# Reading a nanobody interface with DNA polymerase III subunit chi

The target is the chi subunit of DNA polymerase III, the enzyme that copies the bacterial chromosome, here from Gammaproteobacteria. The binder is a nanobody (VHH), and its site on chi consists mostly of loops.

Target sequence: MTRVDFYQIESDEDPMLFTCRLIDKVYRKGHQIYIHTQNELDSSTLDDLLWTFRPERFIPHCRYTDKFEAPIKIGCHSEPEEHQDVLVNMANLVPDFFSRFERVAEIVPRSESSRDQARTNFRFYQERGYPLKYHKMPGQ

Starting nanobody: QLQLVESGGGLVQAGGSMRLSCAASGTFGIYGAGWHRQAPGKQRELVAKIYGETTYYDDSVKGRFTISRDNTKNTVYLQMNSLKVEDTAVYYCAATDDADPDYLYWGQGTQVTVSS

The predicted pose of the binder on its target:
């Protein structure tokens, strides 16, 4: 059964950078990760950050438009075929395919609108009986 | 263990071209790779990375430099065109192997000097 964790960012940290740190941690624990972004601009921004945020690290990733697969895949508007372990949701809405994943991480930026959307997504999972945890993150 | 040896550096005039090579030796092949550089008095900076068929380039080198790899020779290349004096640096190859993609190995570096 899919487990859902909400990560509410309490600091001024860039949500993209927070997500990169989370991806790195989860990848190093041996997980495959699909990151669902709101749009192509966010996918491109995250892609560049994964190359650069820790230049002395190699974080193997690809885009859904790439002709090869990687342990970490970034996309929007599509469902991955081979990633079923961890879904990181950076989009506003819960993606239709979330239940194919063992774990979902919902990223909640500090803004009021992001927190309102997170409450809606939390209710969506709660009403359907999914195990839920909510983490308030002081930043790092 | 992956061991990396850079070659192809040297002196070149501004506007010229140069190709750096990074030969990897070890039990496993290259998983991902990149080039970094360190100019005199500056911190080491990322120049380019390659994984599979995808690449990243720093804005300062986009359109002038091309990273590539030859899987049969276990070698990574940096083709540098339209060289500028600002490209003068020690260039370092970095790579991971198939056995431990998390661990980044480094070469000893090769000097590139661009004269005006």

The site takes in target loop residues R54 to F58, P60 and K67 to P71, along with Y27, W51 and T52 in helices and H61 in a strand. Numbering runs sequentially along each chain and follows no antibody scheme.

All structures and binding outcomes here are computed by a predictive model, and none is measured. Each variant is made from the running best, initially the starting nanobody, and compared with it. Changes always refer to the binder.

## 1. P101W

Binder P101, in CDR3, only grazes target Y27 and F58. Per the model, binding after P101W drops sharply, and the change is set aside.

The variant has no reliable pose from which to read new contacts. Proline may help shape CDR3, or tryptophan may be too large for this spot.

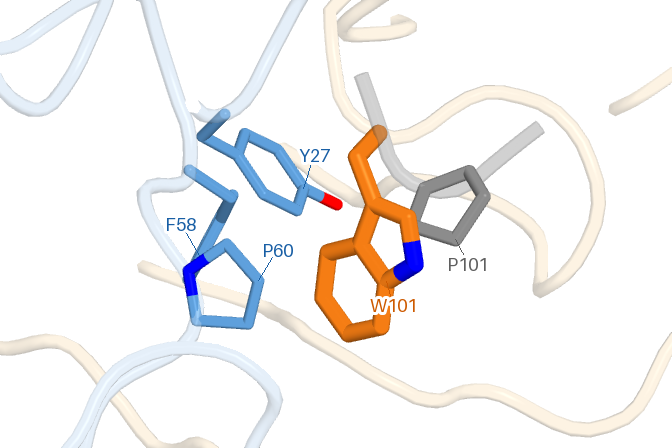
P101W beside target Y27, F58 and P60, with the old side chain in gray, the new one in orange and target residues in blue. Each close-up shows one of several predicted models, with close polar atoms joined by dashes; some don't hold up in repeat predictions, and the text doesn't count them.

## 2. K49I/E53I/T54F

All three positions lie in CDR2. Binder K49 hydrogen-bonds to the backbone of target W51, P55 and R57 and rests against W51. Binder E53 brushes target K67 and F68, while T54 lies against target W51 and F68. From what the model says, K49I/E53I/T54F likely diminishes binding greatly, so the running best stands.

The model cannot place this variant with confidence. Isoleucine cannot make lysine's side-chain hydrogen bonds, and phenylalanine may crowd the site, but their effects cannot be separated here.

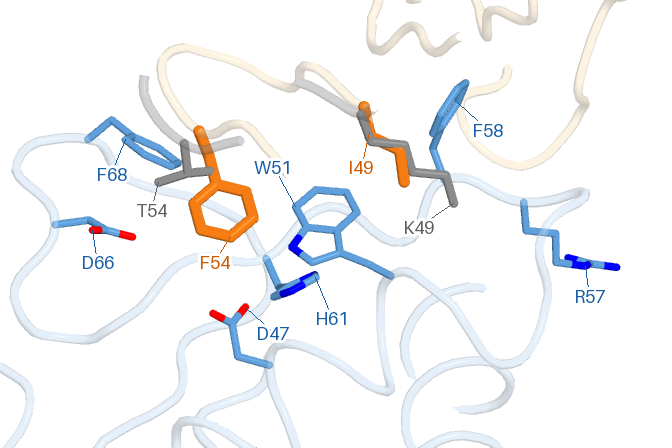
T54F and K49I, with target residues including W51, R57, F58 and F68.

## 3. T55M

Binder T55, in CDR2, makes only glancing contact with target W51. Taken on its own, T55M appears binding-neutral in the prediction, and it is not kept.

Methionine touches that tryptophan just as lightly. The position probably lies too far toward the edge for a longer hydrophobic side chain to bury more surface.

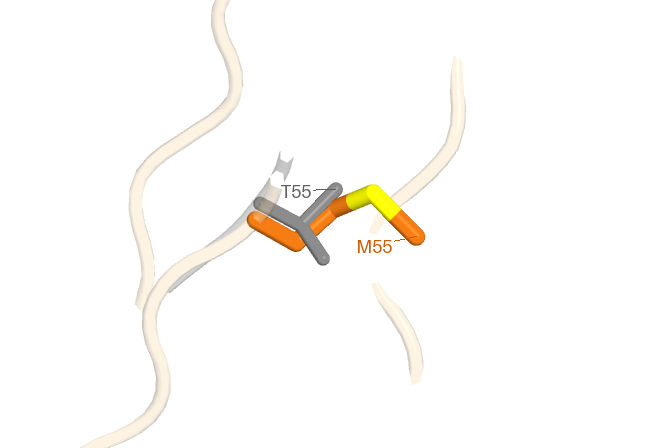
T55M, with no target residue near enough to draw.

## 4. D102E

Binder D102, in CDR3, hydrogen-bonds to target Y27. With D102E in place, the binder is predicted to bind about as well as before, and aspartate stays.

Glutamate keeps the charge but is one methylene longer, and it leans on target Y27 without the hydrogen bond. Either packing compensates or that bond contributes little.

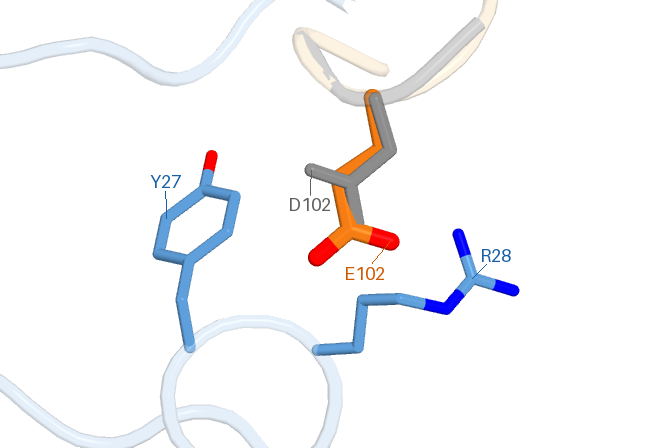
D102E beside target Y27 and R28.

## 5. Y31A/Y51E/P101L

Binder Y31, in CDR1, rests on target F58 and P60. Binder Y51, in CDR2, spreads across target W51, F58, P60, F68 and A70, and P101 in CDR3 skims target Y27 and F58. The predicted verdict on Y31A/Y51E/P101L is a large loss, and none of the changes is retained.

No dependable pose emerges. Putting a carboxylate against a hydrophobic patch could be costly, as could losing the CDR1 ring or the proline, but no single change can be blamed.

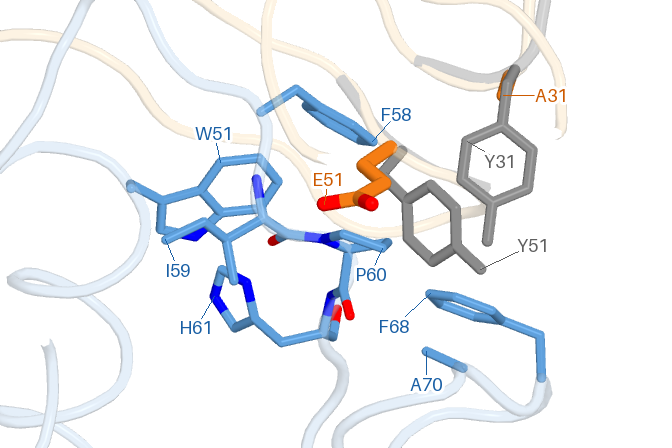
Y51E and Y31A laid onto the earlier design's pose, with target residues including W51, F58, P60, F68 and A70.

## 6. Y31N

Here the CDR1 tyrosine that lies against target F58 and P60 changes alone. Per the model, binding after Y31N moves neither up nor down, and the running best is unchanged.

Binder N31 makes no lasting contact, while binder L104 picks up packing against target F58. The tyrosine ring seems dispensable, perhaps because other residues can cover that phenylalanine.

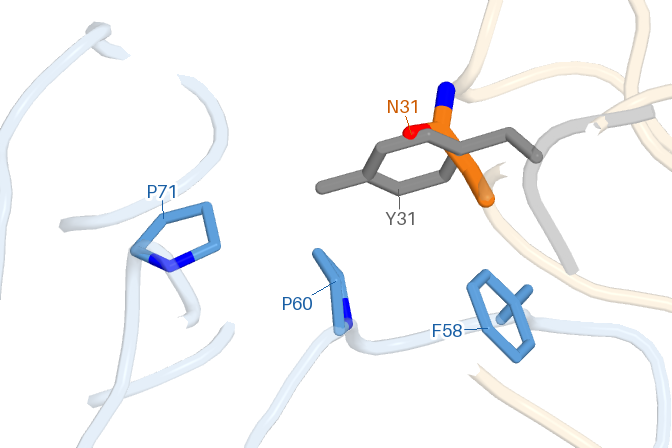
Y31N beside target F58, P60 and P71.

## 7. K49M/Y56K/P101Y

In CDR2, binder K49 bonds to the backbone of target W51, P55 and R57, and binder Y56 covers target W51 and T52. In CDR3, P101 lightly touches target Y27 and F58. From what the model says, K49M/Y56K/P101Y likely weakens binding severely, and it is dropped.

The pose is too uncertain to interpret. The variant removes a hydrogen-bond donor, an aromatic contact and a loop constraint at once, and any of these could matter.

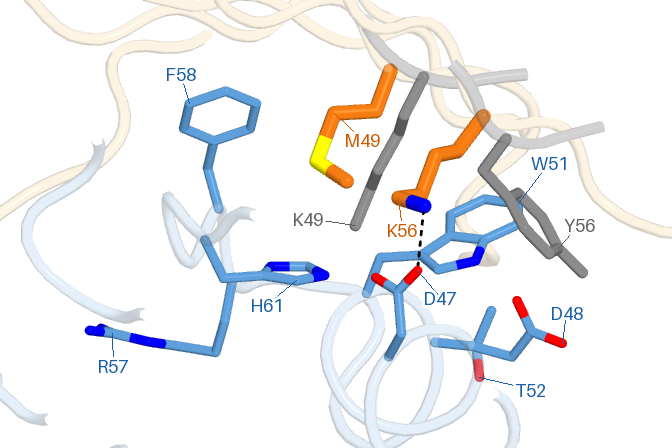
K49M and Y56K, with target residues including W51, T52, R57 and F58.

## 8. T54G

Binder T54, in CDR2, sits against target W51 and F68. Taken on its own, T54G appears to favor binding in the model, and this variant becomes the running best.

Glycine hardly reaches either ring, so added contact does not explain the gain. Removing the branched side chain may relieve crowding, or glycine may let the CDR2 backbone turn more comfortably.

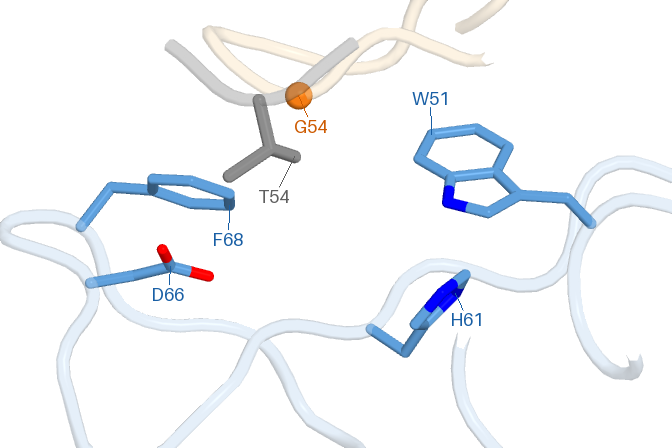
T54G beside target W51, H61, D66 and F68.

## 9. K49F

Binder K49 lays its side chain along target W51 and hydrogen-bonds to the backbone of target W51, P55 and R57. With K49F in place, the binder is predicted to bind less well, so lysine stays.

Phenylalanine meets target W51 and F58 but makes none of those bonds. Elsewhere, binder H36 gains a hydrogen bond to the target P55 backbone and binder L104 reaches target R57, while binder Y31 leaves target P60. The new contacts apparently cannot replace an ammonium group donating to backbone carbonyls.

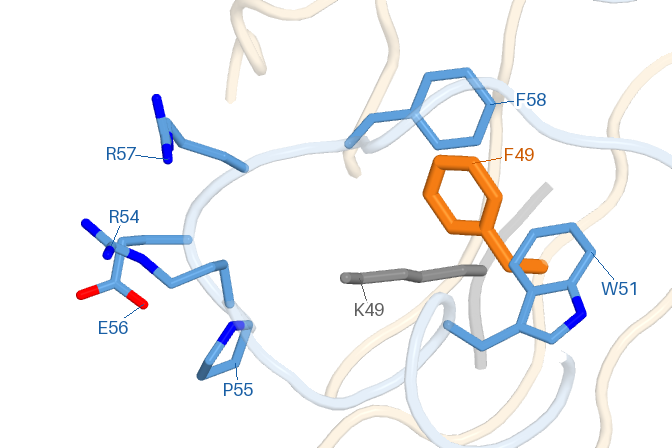
K49F beside target W51 and R54 through F58.

## 10. G32A

Binder G32, in CDR1, just reaches target F58. The predicted verdict on G32A is a gain, and it joins T54G in the running best.

Alanine now presses against the target F58 ring. Its methyl group probably fills a small hydrophobic gap, and it may also make the loop less flexible.

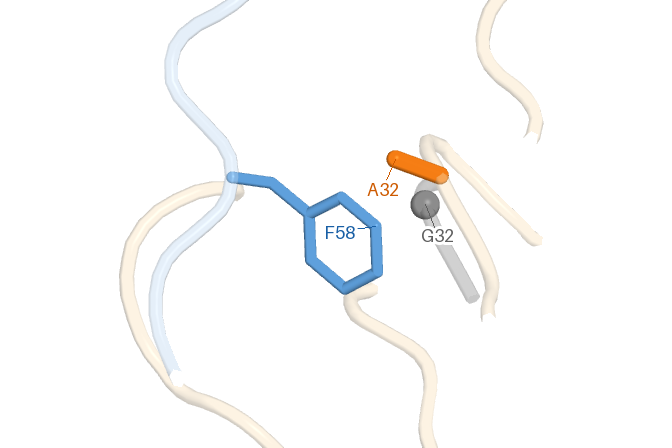
G32A beside target F58.

## 11. L104T

In the running best, binder L104 in CDR3 lies against target E56 and F58. Per the model, binding after L104T moves upward, and the change is carried forward.

Threonine hydrogen-bonds to the backbone of target E56, and binder A94 comes into contact with target F58. A smaller, polar side chain seems to suit the loop's backbone while leaving the ring to a neighbor.

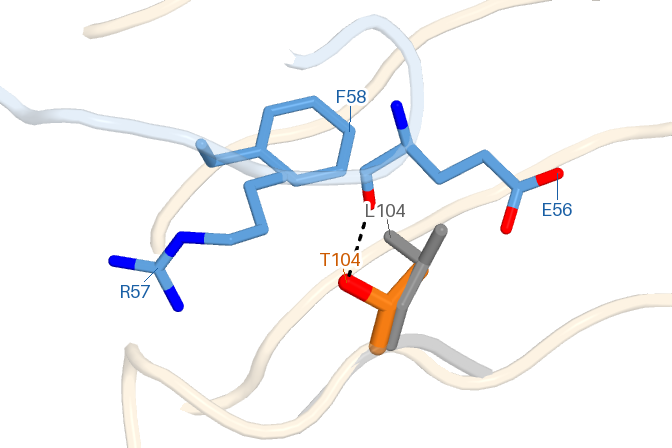
L104T beside target E56, R57 and F58.

## 12. Y57L

Binder Y57, in CDR2, has no persistent contact with the target. From what the model says, Y57L likely has no effect on binding, and the running best stays as it is.

Leucine also makes no stable contact. Binder K49 gains a hydrogen bond to the backbone of target R54, which shows that an extra modelled contact need not improve the prediction.

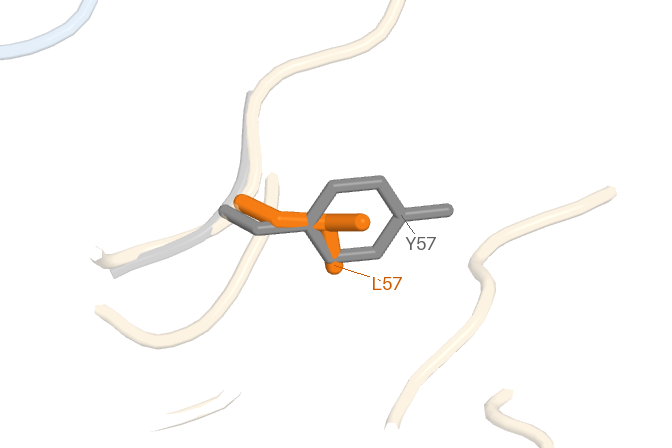
Y57L, with no target residue close enough to show.

## 13. G54F

Binder G54, in CDR2, lightly brushes target W51 and F68. Taken on its own, G54F appears to disfavor binding strongly in the model, and glycine remains.

Phenylalanine contacts target W51, C62, D66 and F68. However, binder H36 parts from target E56, binder A94 parts from target F58, and binder D102 loses its hydrogen bond to target Y27. Bulk here may shift the whole binder, which would also fit glycine's advantage over threonine.

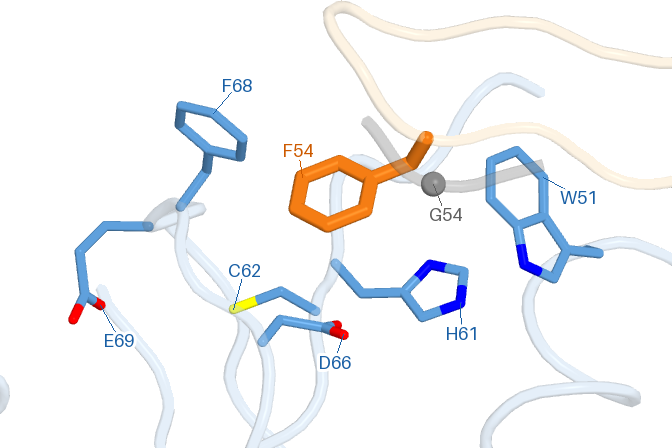
G54F, with target residues including W51, C62, D66 and F68.

## 14. F28S/Y57L/D97S

Binder F28 in CDR1, Y57 in CDR2 and D97 in CDR3 all lack sustained contact with the target. With F28S/Y57L/D97S in place, the binder is predicted to bind better, and all three changes enter the running best.

The new residues make no sustained contact either. Elsewhere, binder H36 gains a hydrogen bond to the target P55 backbone, and binder D102 adds packing against target Y27. An indirect effect on loop shape is plausible. Y57L alone is neutral, which suggests that at least one serine is involved, but neither is tested separately.

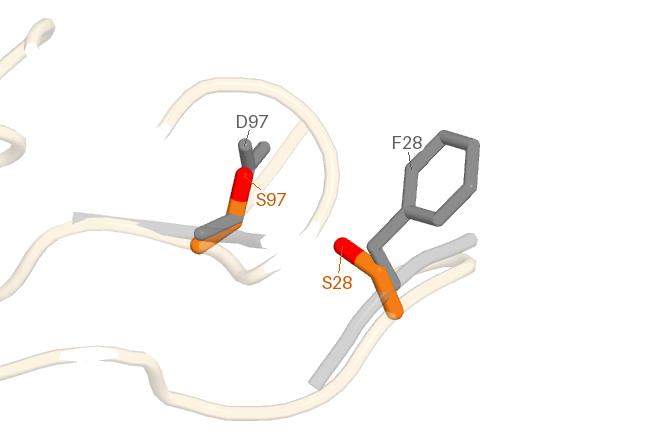
F28S and D97S, with no target residue near enough to draw.

## 15. K49W

Binder K49 now touches both target W51 and F58 and still bonds to the backbone of target W51, P55 and R57. The predicted verdict on K49W is a large loss, and the change is discarded.

Tryptophan spreads over target W51, F58, P60, F68 and A70, but the backbone bonds disappear and binder T96 loses contact with target F58. As with K49F, aromatic packing seems a poor substitute for lysine's polar contacts, and the larger ring may disturb the fit further.

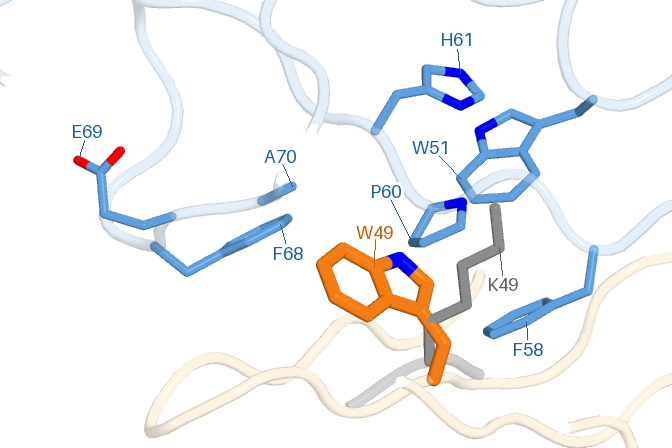
K49W with the old binder laid onto the new pose, among target residues including W51, F58, P60, F68 and A70.

## 16. G34H

Binder G34, in CDR1, makes faint contact with target F58. Per the model, binding after G34H moves downward, and the running best holds.

Histidine lies against target E56 and R57. Binder Y31 gains contact with target F58, binder L46 meets target P55, and binder K49 bonds to the target R54 backbone. Meanwhile, binder K49 and A94 lose target F58, and binder D102 loses its bond to target Y27. The added side chain probably unseats the target's phenylalanine.

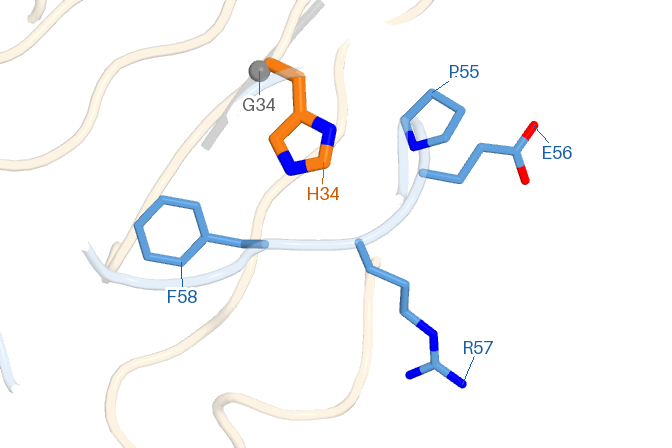
G34H beside target P55, E56, R57 and F58.

## 17. G34V

The same CDR1 glycine, at the edge of target F58, now becomes valine. From what the model says, G34V likely diminishes binding greatly, and it is not kept.

Valine only grazes target P55. Binder K49 gains a bond to the target R54 backbone, and binder A94 again loses target F58. Both replacements suggest that glycine leaves room for the target loop. Valine is smaller than histidine yet fares worse, perhaps because its branch sits next to the backbone and cannot swing aside.

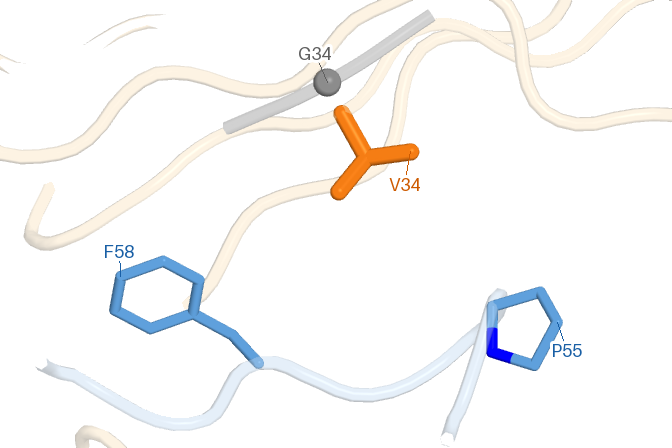
G34V beside target P55 and F58.

## The best design overall

The best design is variant 14, which carries F28S/G32A/T54G/Y57L/D97S/L104T relative to the start. It is predicted to bind far better than the starting nanobody, and its interface is modelled with confidence.

Final sequence: QLQLVESGGGLVQAGGSMRLSCAASGTSGIYAAGWHRQAPGKQRELVAKIYGEGTYLDDSVKGRFTISRDNTKNTVYLQMNSLKVEDTAVYYCAATSDADPDYTYWGQGTQVTVSS

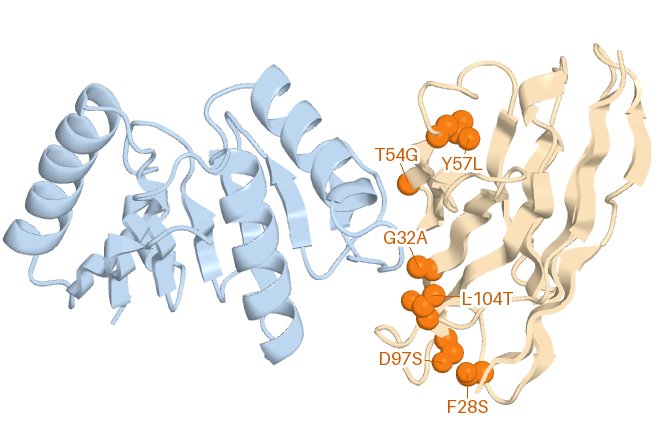
The whole final complex, with the target in pale blue, the binder in pale orange and side chains that differ from the start as orange spheres.

## What this target wants from a binder

The predictions favor hydrogen bonds to the target's backbone in and around its P55 to R57 loop. Binder K49 is the clearest case, since both aromatic replacements lower predicted binding. Binder T104, preferred over leucine, bonds to the backbone of target E56, and framework H36 bonds to that of target P55. Framework R44 forms a salt bridge with target E56, and framework W106 rests against the same residue, though no variant tests these framework positions.

The predictions also favor a close, uncrowded fit around target F58, supplied by the small side chains of binder A32, A94 and T96, with glycine at binder position 34. Binder Y51 covers target W51, P60, F68 and A70, and binder Y56 covers target W51 and T52. Aromatic rings plausibly suit both positions, although neither is changed alone. Binder positions 31, 55, 57 and 102 tolerate the single changes tried.

The changes to avoid, according to the model, are aromatic residues at binder position 49, added bulk at 34 or 54, and tryptophan at 101, where keeping proline is the cautious choice. Overall, the predictions favor well-placed hydrogen bonds and small side chains that leave room for the target's rings.